Nanobody substitutions against an FeS cluster biogenesis domain-containing protein

The nanobody covers a patch of its target, an FeS cluster biogenesis domain-containing protein, formed by a helix, several strands and nearby loops. Hydrophobic side chains lie there among glutamates and lysines. Every structure and binding effect described here is computed rather than measured.

Target sequence: MIADNIIIMMCITDEATGIIQEMQKEMTPDLYLTLFSGGVGCGAPVIKLEMKPALEDDIIENISGFEIRIRPAIMKFLPDAEILVEDTFWGKKLKVKTVYGCR

Starting nanobody: QVQLVESGGGLVQAGGSLRLSCAASGSSFIILSMGWYRQAPGKQRELVAVITIDGTTNYADSVEGRSTISSDNAKNTVYLQLSSLKPEDTAVYYCNAEMLFPRVTGFVVNYWGQGTQVTVSS

This is the structural model for those sequences.
């Protein structure tokens, strides 16, 4: 049987790694690091990484040492994406930058 | 650890009303905003209502005029009152909380509830 393992080529910046580690410390048994669509922009999903309840059809991948759940519908948009930190008025926030969508 | 506890969903007749509640618990955070999103079968998740720390509210057009979002900041709880319910309001309703963790490097995280089913029968 051929295993359907897809290695996702994503990068996580050092700064984003620190935030993810803090998010995992606040994890409850029911919330998981999850890549999902937060909407659509310029013909492609706006992809986000947040703590979410699991769904039965989630794909589980190891990305830069983190176990991350992925909603299946966005898998094709993840190659070459980057998880980085965006500075906001209130503080630092995770951003997922893909090669699709606007610009 | 952070927990979002949702309640108030269920089956309701068209024209009826419902009050959803979401309580955030845990330590060492400040709530920047809390709100409700919904997802009907075959549709994308959409915003319903959000209230920010300064008391500003924002509503989706589809529920404006028949919904009210409010908060009890002492309890880290947000409420969504929906009235004049329609069958198209049938969806899973999700609580979202945007939280600031100031004790470390001051980072912002979004947390989601597991969802509560609202079903509006005709």
């Amino acid at each position: 049987m051929i295993a359907d393992n897809i290695i996702i080529m994503m990068c996580i910046t050092d700064e984003a790694t620190g935030i993810i580690q803090e998010m995992q410390k606040e994890m409850t048994p029911d919330l998981y690091l999850t890549l999902f669509s937060g909407g659509v922009g310029c013909g492609a999903p706006v992809i986000k990484l947040e703590m979410k309840p699991a769904l039965e059809d989630d794909i589980i991948e190891n990305i830069s040492g983190f176990e991350i759940r992925i909603r299946p519908a966005i898998m094709k948009f993840l190659p070459d994406a980057e998880i980085l930190v965006e500075d906001t008025f209130w503080g630092k926030k995770l951003k997922v930058k893909t090669v699709y969508g606007c610009r | 650890q952070v927990q979002l506890v949702e309640s108030g969903g269920g089956l309701v007749q068209a024209g009826g009303s419902l009050r959803l509640s979401c309580a955030a618990s845990g330590s060492s955070f400040i709530i920047l905003s809390m709100g409700w999103y919904r997802q009907a079968p075959g549709k994308q998740r959409e915003l319903v209502a959000v209230i920010t720390i300064d008391g500003t509210t924002n509503y989706a057009d589809s529920v404006e005029g028949r919904s009210t979002i409010s908060s009890d900041n002492a309890k880290n709880t947000v409420y969504l009152q929906l009235s004049s319910l329609k069958p198209e309001d049938t969806a899973v309703y999700y609580c979202n909380a945007e939280m600031l963790f100031p004790r470390v490097t001051g980072f912002v995280v979004n947390y989601w509830g597991q969802g509560t089913q609202v079903t509006v029968s005709s």

Numbering is sequential along each chain and follows no antibody scheme. Substitutions are always in the binder, and each mutant is compared with the running best, initially the starting nanobody.

1. What does N110R do in CDR3, where the asparagine rests against target E50? Prediction: affinity increases greatly, and this mutant becomes the running best. The arginine keeps that contact and adds a backbone hydrogen bond to target M51, although it lies near the like charge of target K93. Binder V2 also gains a backbone bond to target M27, so better backbone pairing may contribute.

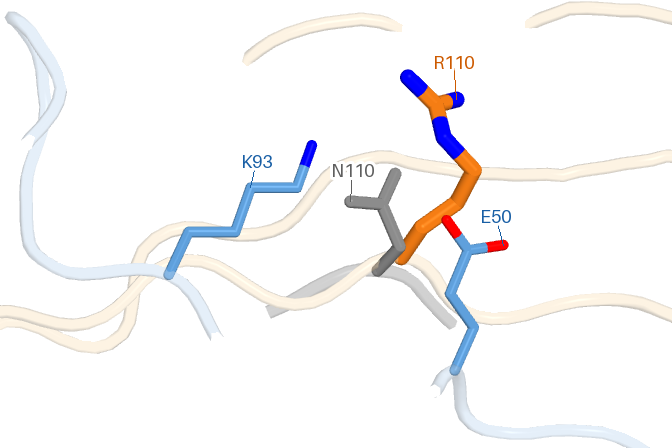
N110R beside target E50 and K93, with the old side chain gray, the new one orange and target residues blue. Only one of the repeated predictions is pictured each time, with dashes for its possible hydrogen bonds; some don't hold up in repeat predictions, and the text doesn't count them.

2. How does L100G fare, given that this CDR3 leucine touches target W90? Prediction: the mutant ranks far lower and has no reliable placement on the target. Glycine probably removes hydrophobic support for the tryptophan and loosens the loop.

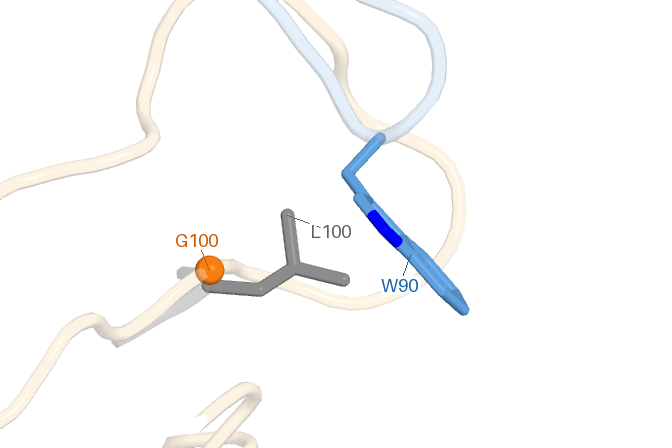
L100G, overlaid on the earlier pose, with target W90.

3. What follows from Y111W, at a CDR3 tyrosine lying against target L31 and M51? Prediction: affinity decreases. Tryptophan keeps both contacts and reaches target E26 and M27, but binder Q1 and V2 lose contacts, including the backbone bond to target M27. The larger ring may displace the binder's N-terminus.

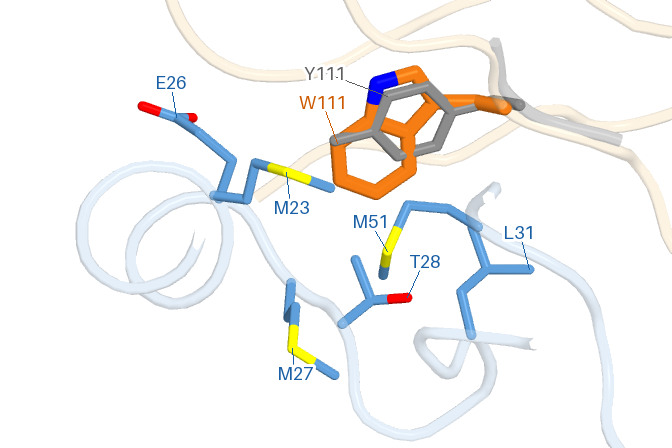
Y111W among target M23, E26, M27, T28, L31 and M51.

4. In CDR1, S28 hydrogen-bonds to target E26, and in CDR3, T105 touches target K92. What does S28R/T105A do? Prediction: the pair is harmful. Arginine forms a salt bridge with target E26, while alanine only grazes target K92. Lost packing may outweigh the new bridge, but neither substitution is tested alone.

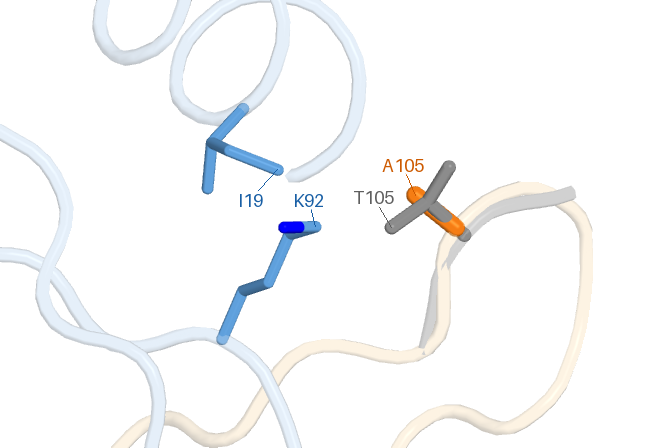
T105A with target I19 and K92.

5. How does I53F affect CDR2, where the isoleucine meets target W90? Prediction: affinity is much lower. Phenylalanine still touches the tryptophan, so the contacts do not explain the drop.

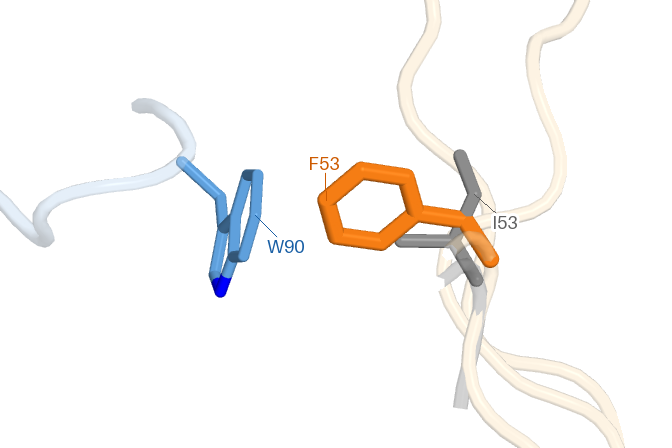
I53F beside target W90.

6. Binder S28 hydrogen-bonds to target E26, L32 in CDR1 touches target W90, and G106 in CDR3 pairs with the backbone of target K92. What about S28Y/L32Y/G106A? Prediction: the calculation strongly disfavors it and finds no dependable binding arrangement. All three residues grow, so crowding is plausible, though its source is unresolved.

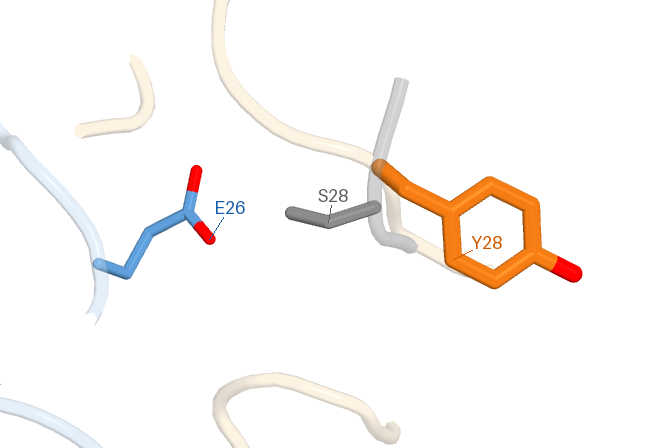
S28Y, overlaid on the earlier pose, with target E26.

7. What happens with G106P/V109M in CDR3, where glycine bonds to the backbone of target K92 and valine touches target M23? Prediction: affinity is higher, and both substitutions enter the running best. Proline keeps the backbone bond, methionine contacts target M23, E50, M51 and L94, and binder F107 now touches target K92. Fuller hydrophobic packing and a stiffer loop could each contribute.

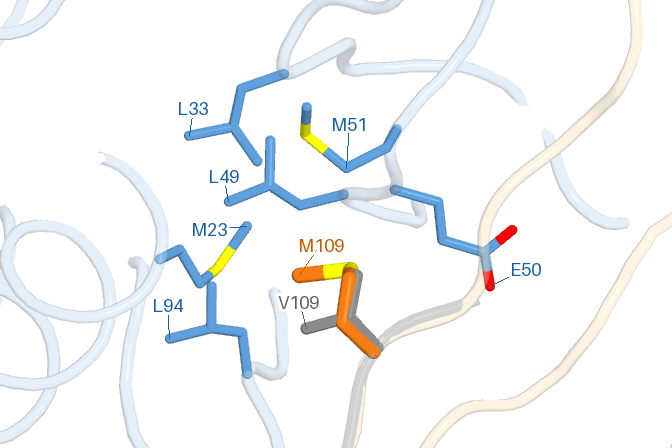
V109M among target M23, L33, L49, E50, M51 and L94.

8. F107 in CDR3 sits against target I19, E22, M23 and K92. How does F107W compare? Prediction: it ranks far lower, and its position on the target is uncertain. The loop, with its present sequence, may accommodate the larger ring poorly.

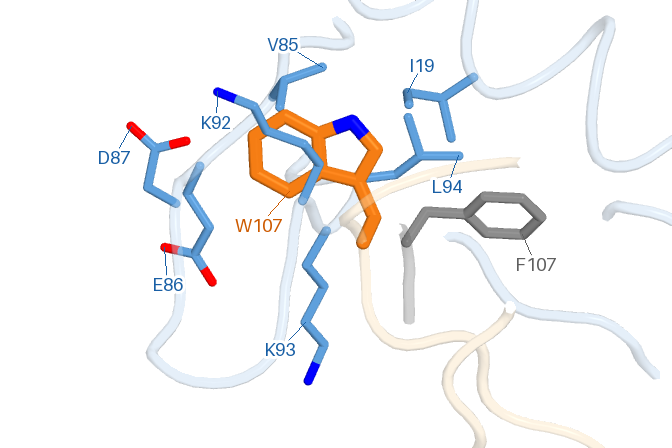
F107W, overlaid on the earlier pose, with target residues including I19, K92, K93 and L94.

9. In CDR3, F101 touches target E26, T105 touches target K92, and R110 now makes a salt bridge with target E50. What does F101L/T105K/R110D do? Prediction: affinity decreases sharply, with no trustworthy complex emerging. Repulsion is a possible cause, since both newly placed charges would face like charges on the target.

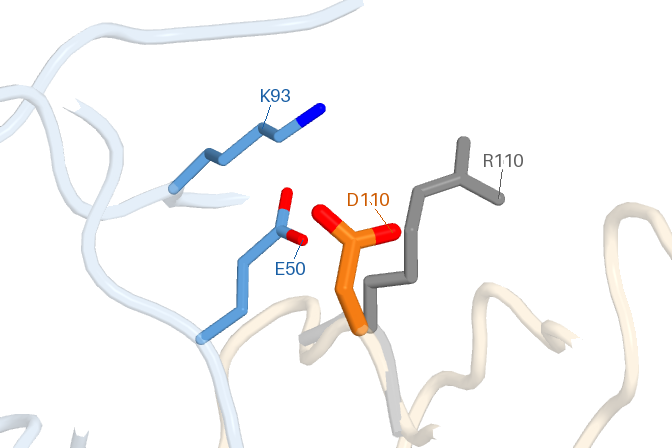
R110D, overlaid on the earlier pose, with target E50 and K93.

10. Binder L32 meets target W90, F107 lies along the target helix, and Y111 touches target L31 and M51. Where does L32A/F107W/Y111N rank? Prediction: far lower, without a settled binding mode. F107W alone is already disfavored in this background, and shrinking the other two side chains may cost further packing.

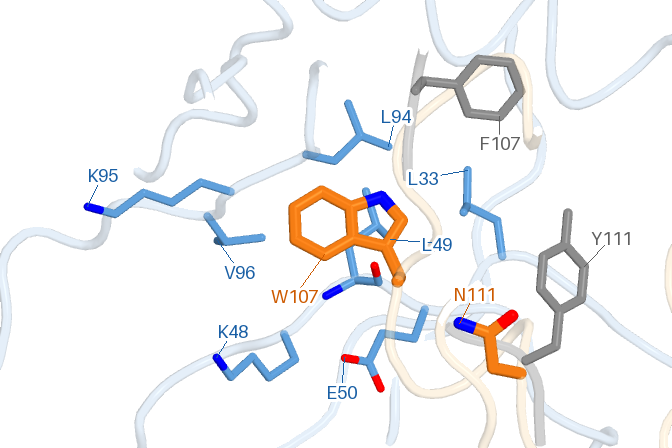
F107W and Y111N, overlaid on the earlier pose, with target residues including L33, L49, E50 and L94.

11. Binder V108 touches target W90 and pairs with the backbone of target K92, M109 reaches from target M23 to L94, and R110 bridges to target E50. What comes of V108I/M109V/R110D? Prediction: affinity is lower. Isoleucine adds contacts with target G91 and K93, but valine loses target E50 and L94. Aspartate bridges to target K93 while sitting near the negative E50. Reduced packing, repulsion or both may be responsible.

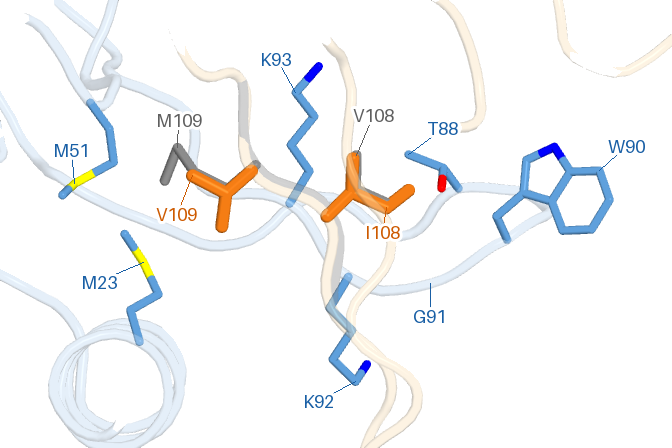
V108I and M109V with target residues including M23, M51, W90 and K93.

12. In CDR3, F101 contacts target E26, R103 forms salt bridges with target E22 and E26, and Y111 covers target L31 and M51. How does F101P/R103S/Y111K fare? Prediction: the combination is very harmful, and the binder cannot be placed with confidence. Losing aromatic packing and salt bridges together is a likely cause.

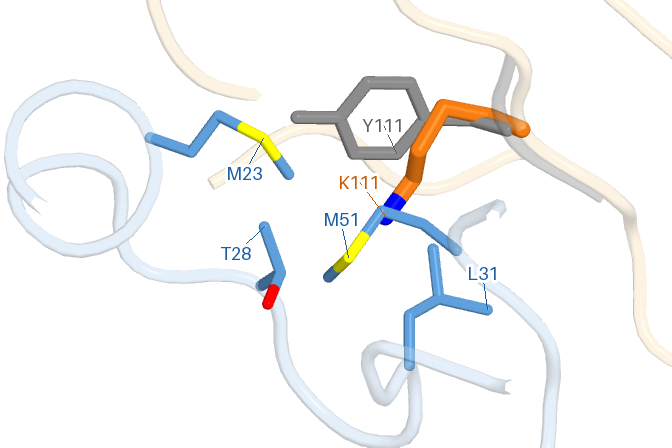
Y111K, overlaid on the earlier pose, with target M23, T28, L31 and M51.

13. V104 in CDR3 has no lasting target contact, F107 touches the target helix and K92, and R110 bridges to target E50. What does V104S/F107W/R110N do? Prediction: affinity increases, making this the running best. Serine makes no steady contact either, tryptophan keeps the old ring's contacts and adds target E26, and asparagine hydrogen-bonds to target K93 while retaining the backbone bond to target M51. Binder V108 and W112 gain packing, though R103 loses its bridge to target E22. Because F107W alone is disfavored, its effect seems to depend on one or both accompanying substitutions.

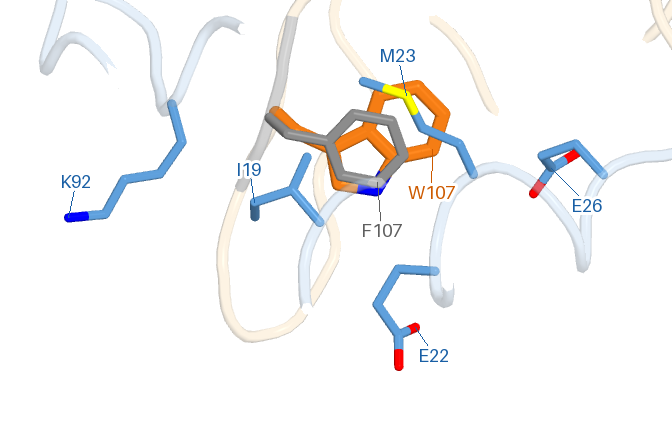
F107W among target I19, E22, M23, E26 and K92.

14. Binder L32 touches target W90, while E98 and R103 in CDR3 form salt bridges with target K93 and E26, respectively. What follows from L32R/E98P/R103K? Prediction: the mutant is strongly disfavored, and no clear docking arrangement results. Proline removes a charge partner and may distort the loop's base, while arginine may suit the tryptophan contact poorly.

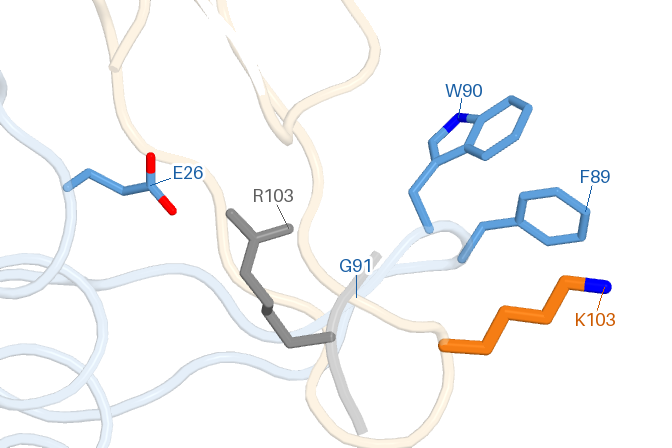
R103K, overlaid on the earlier pose, with target E26, F89, W90 and G91.

15. What if Y111Q replaces the ring lying on target L31 and M51? Prediction: affinity is far lower. Glutamine trades both contacts for target M27, and the binder's N-terminal contacts rearrange. Together with Y111W, this suggests that the hydrophobic patch suits a ring of tyrosine's size.

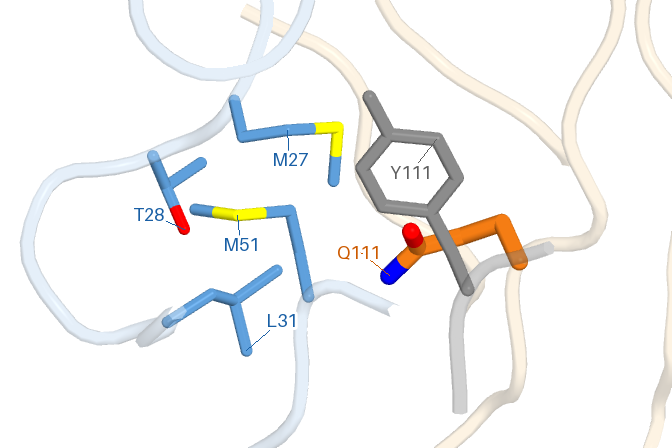
Y111Q with target M27, T28, L31 and M51.

16. How does N96M fare at the base of CDR3, where asparagine only brushes target E50? Prediction: it is harmless but ranks about the same, so the running best stays. Methionine makes no persistent target contact, which probably explains the indifference. Binder N110 shifts a hydrogen bond from target K93 to E50.

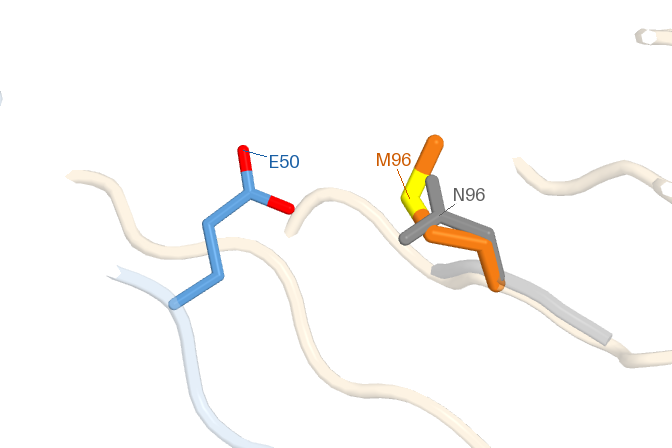
N96M with target E50.

17. What does L32F do where the CDR1 leucine meets target W90? Prediction: the mutant ranks lower. Phenylalanine keeps that contact, but binder V108 loses it, and binder W107 loses target E22 and K92. The added bulk may nudge CDR3 out of place.

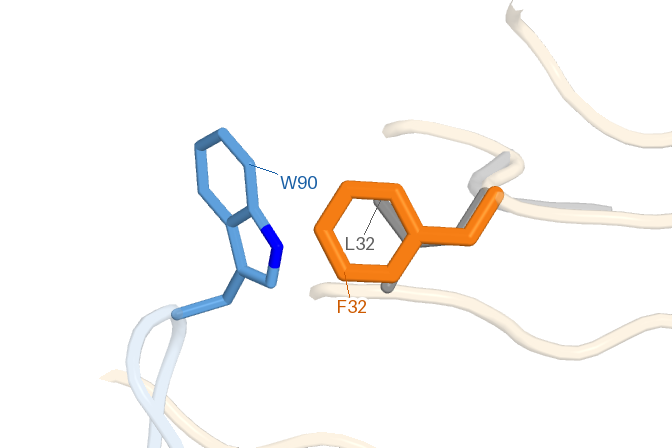
L32F beside target W90.

18. Binder W107 lies against target I19, E22, M23, E26 and K92. What is the effect of W107E? Prediction: affinity decreases greatly, and the complex has no well-defined arrangement. Glutamate probably sacrifices broad packing while bringing negative charge toward the target's glutamates.

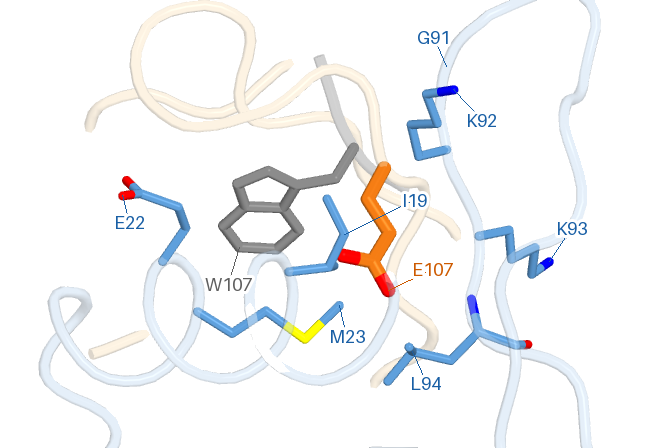
W107E, overlaid on the earlier pose, with target residues including I19, E22, M23 and K92.

The overall best is mutant 13, with a confidently modelled interface and a predicted affinity far higher than the starting nanobody's. It carries V104S/G106P/F107W/V109M, with position 110 back to asparagine.

Final sequence: QVQLVESGGGLVQAGGSLRLSCAASGSSFIILSMGWYRQAPGKQRELVAVITIDGTTNYADSVEGRSTISSDNAKNTVYLQLSSLKPEDTAVYYCNAEMLFPRSTPWVMNYWGQGTQVTVSS

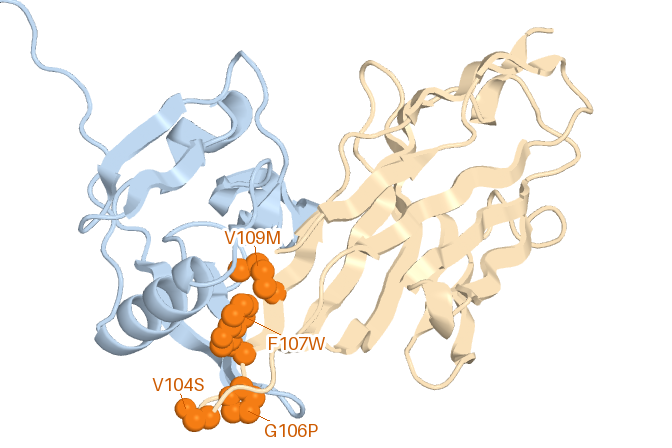
The whole final complex, with the target pale blue, the binder pale orange and side chains that differ from the start as orange spheres.

The predictions favor an interface carried by CDR3, with backbone bonds from binder P106 and V108 to target K92, and from binder N110 and framework W112 to target M51. They favor methionine at 109 together with proline at 106, tyrosine at 111, and an aromatic ring at 107 against the target helix. Tryptophan is favored there only alongside V104S/R110N, whereas arginine at 110 is favored in the starting background. Around target W90, the calculation prefers the binder's aliphatic L32, I53 and L100.

Binder E98 and R103 complement target K93 and E26, although neither is tested alone. The predictions argue against aromatic rings at 32 or 53, glycine at 100, glutamate at 107, tryptophan or polar nonaromatic residues at 111, and the tested combinations that put aspartate at 110 beside target E50.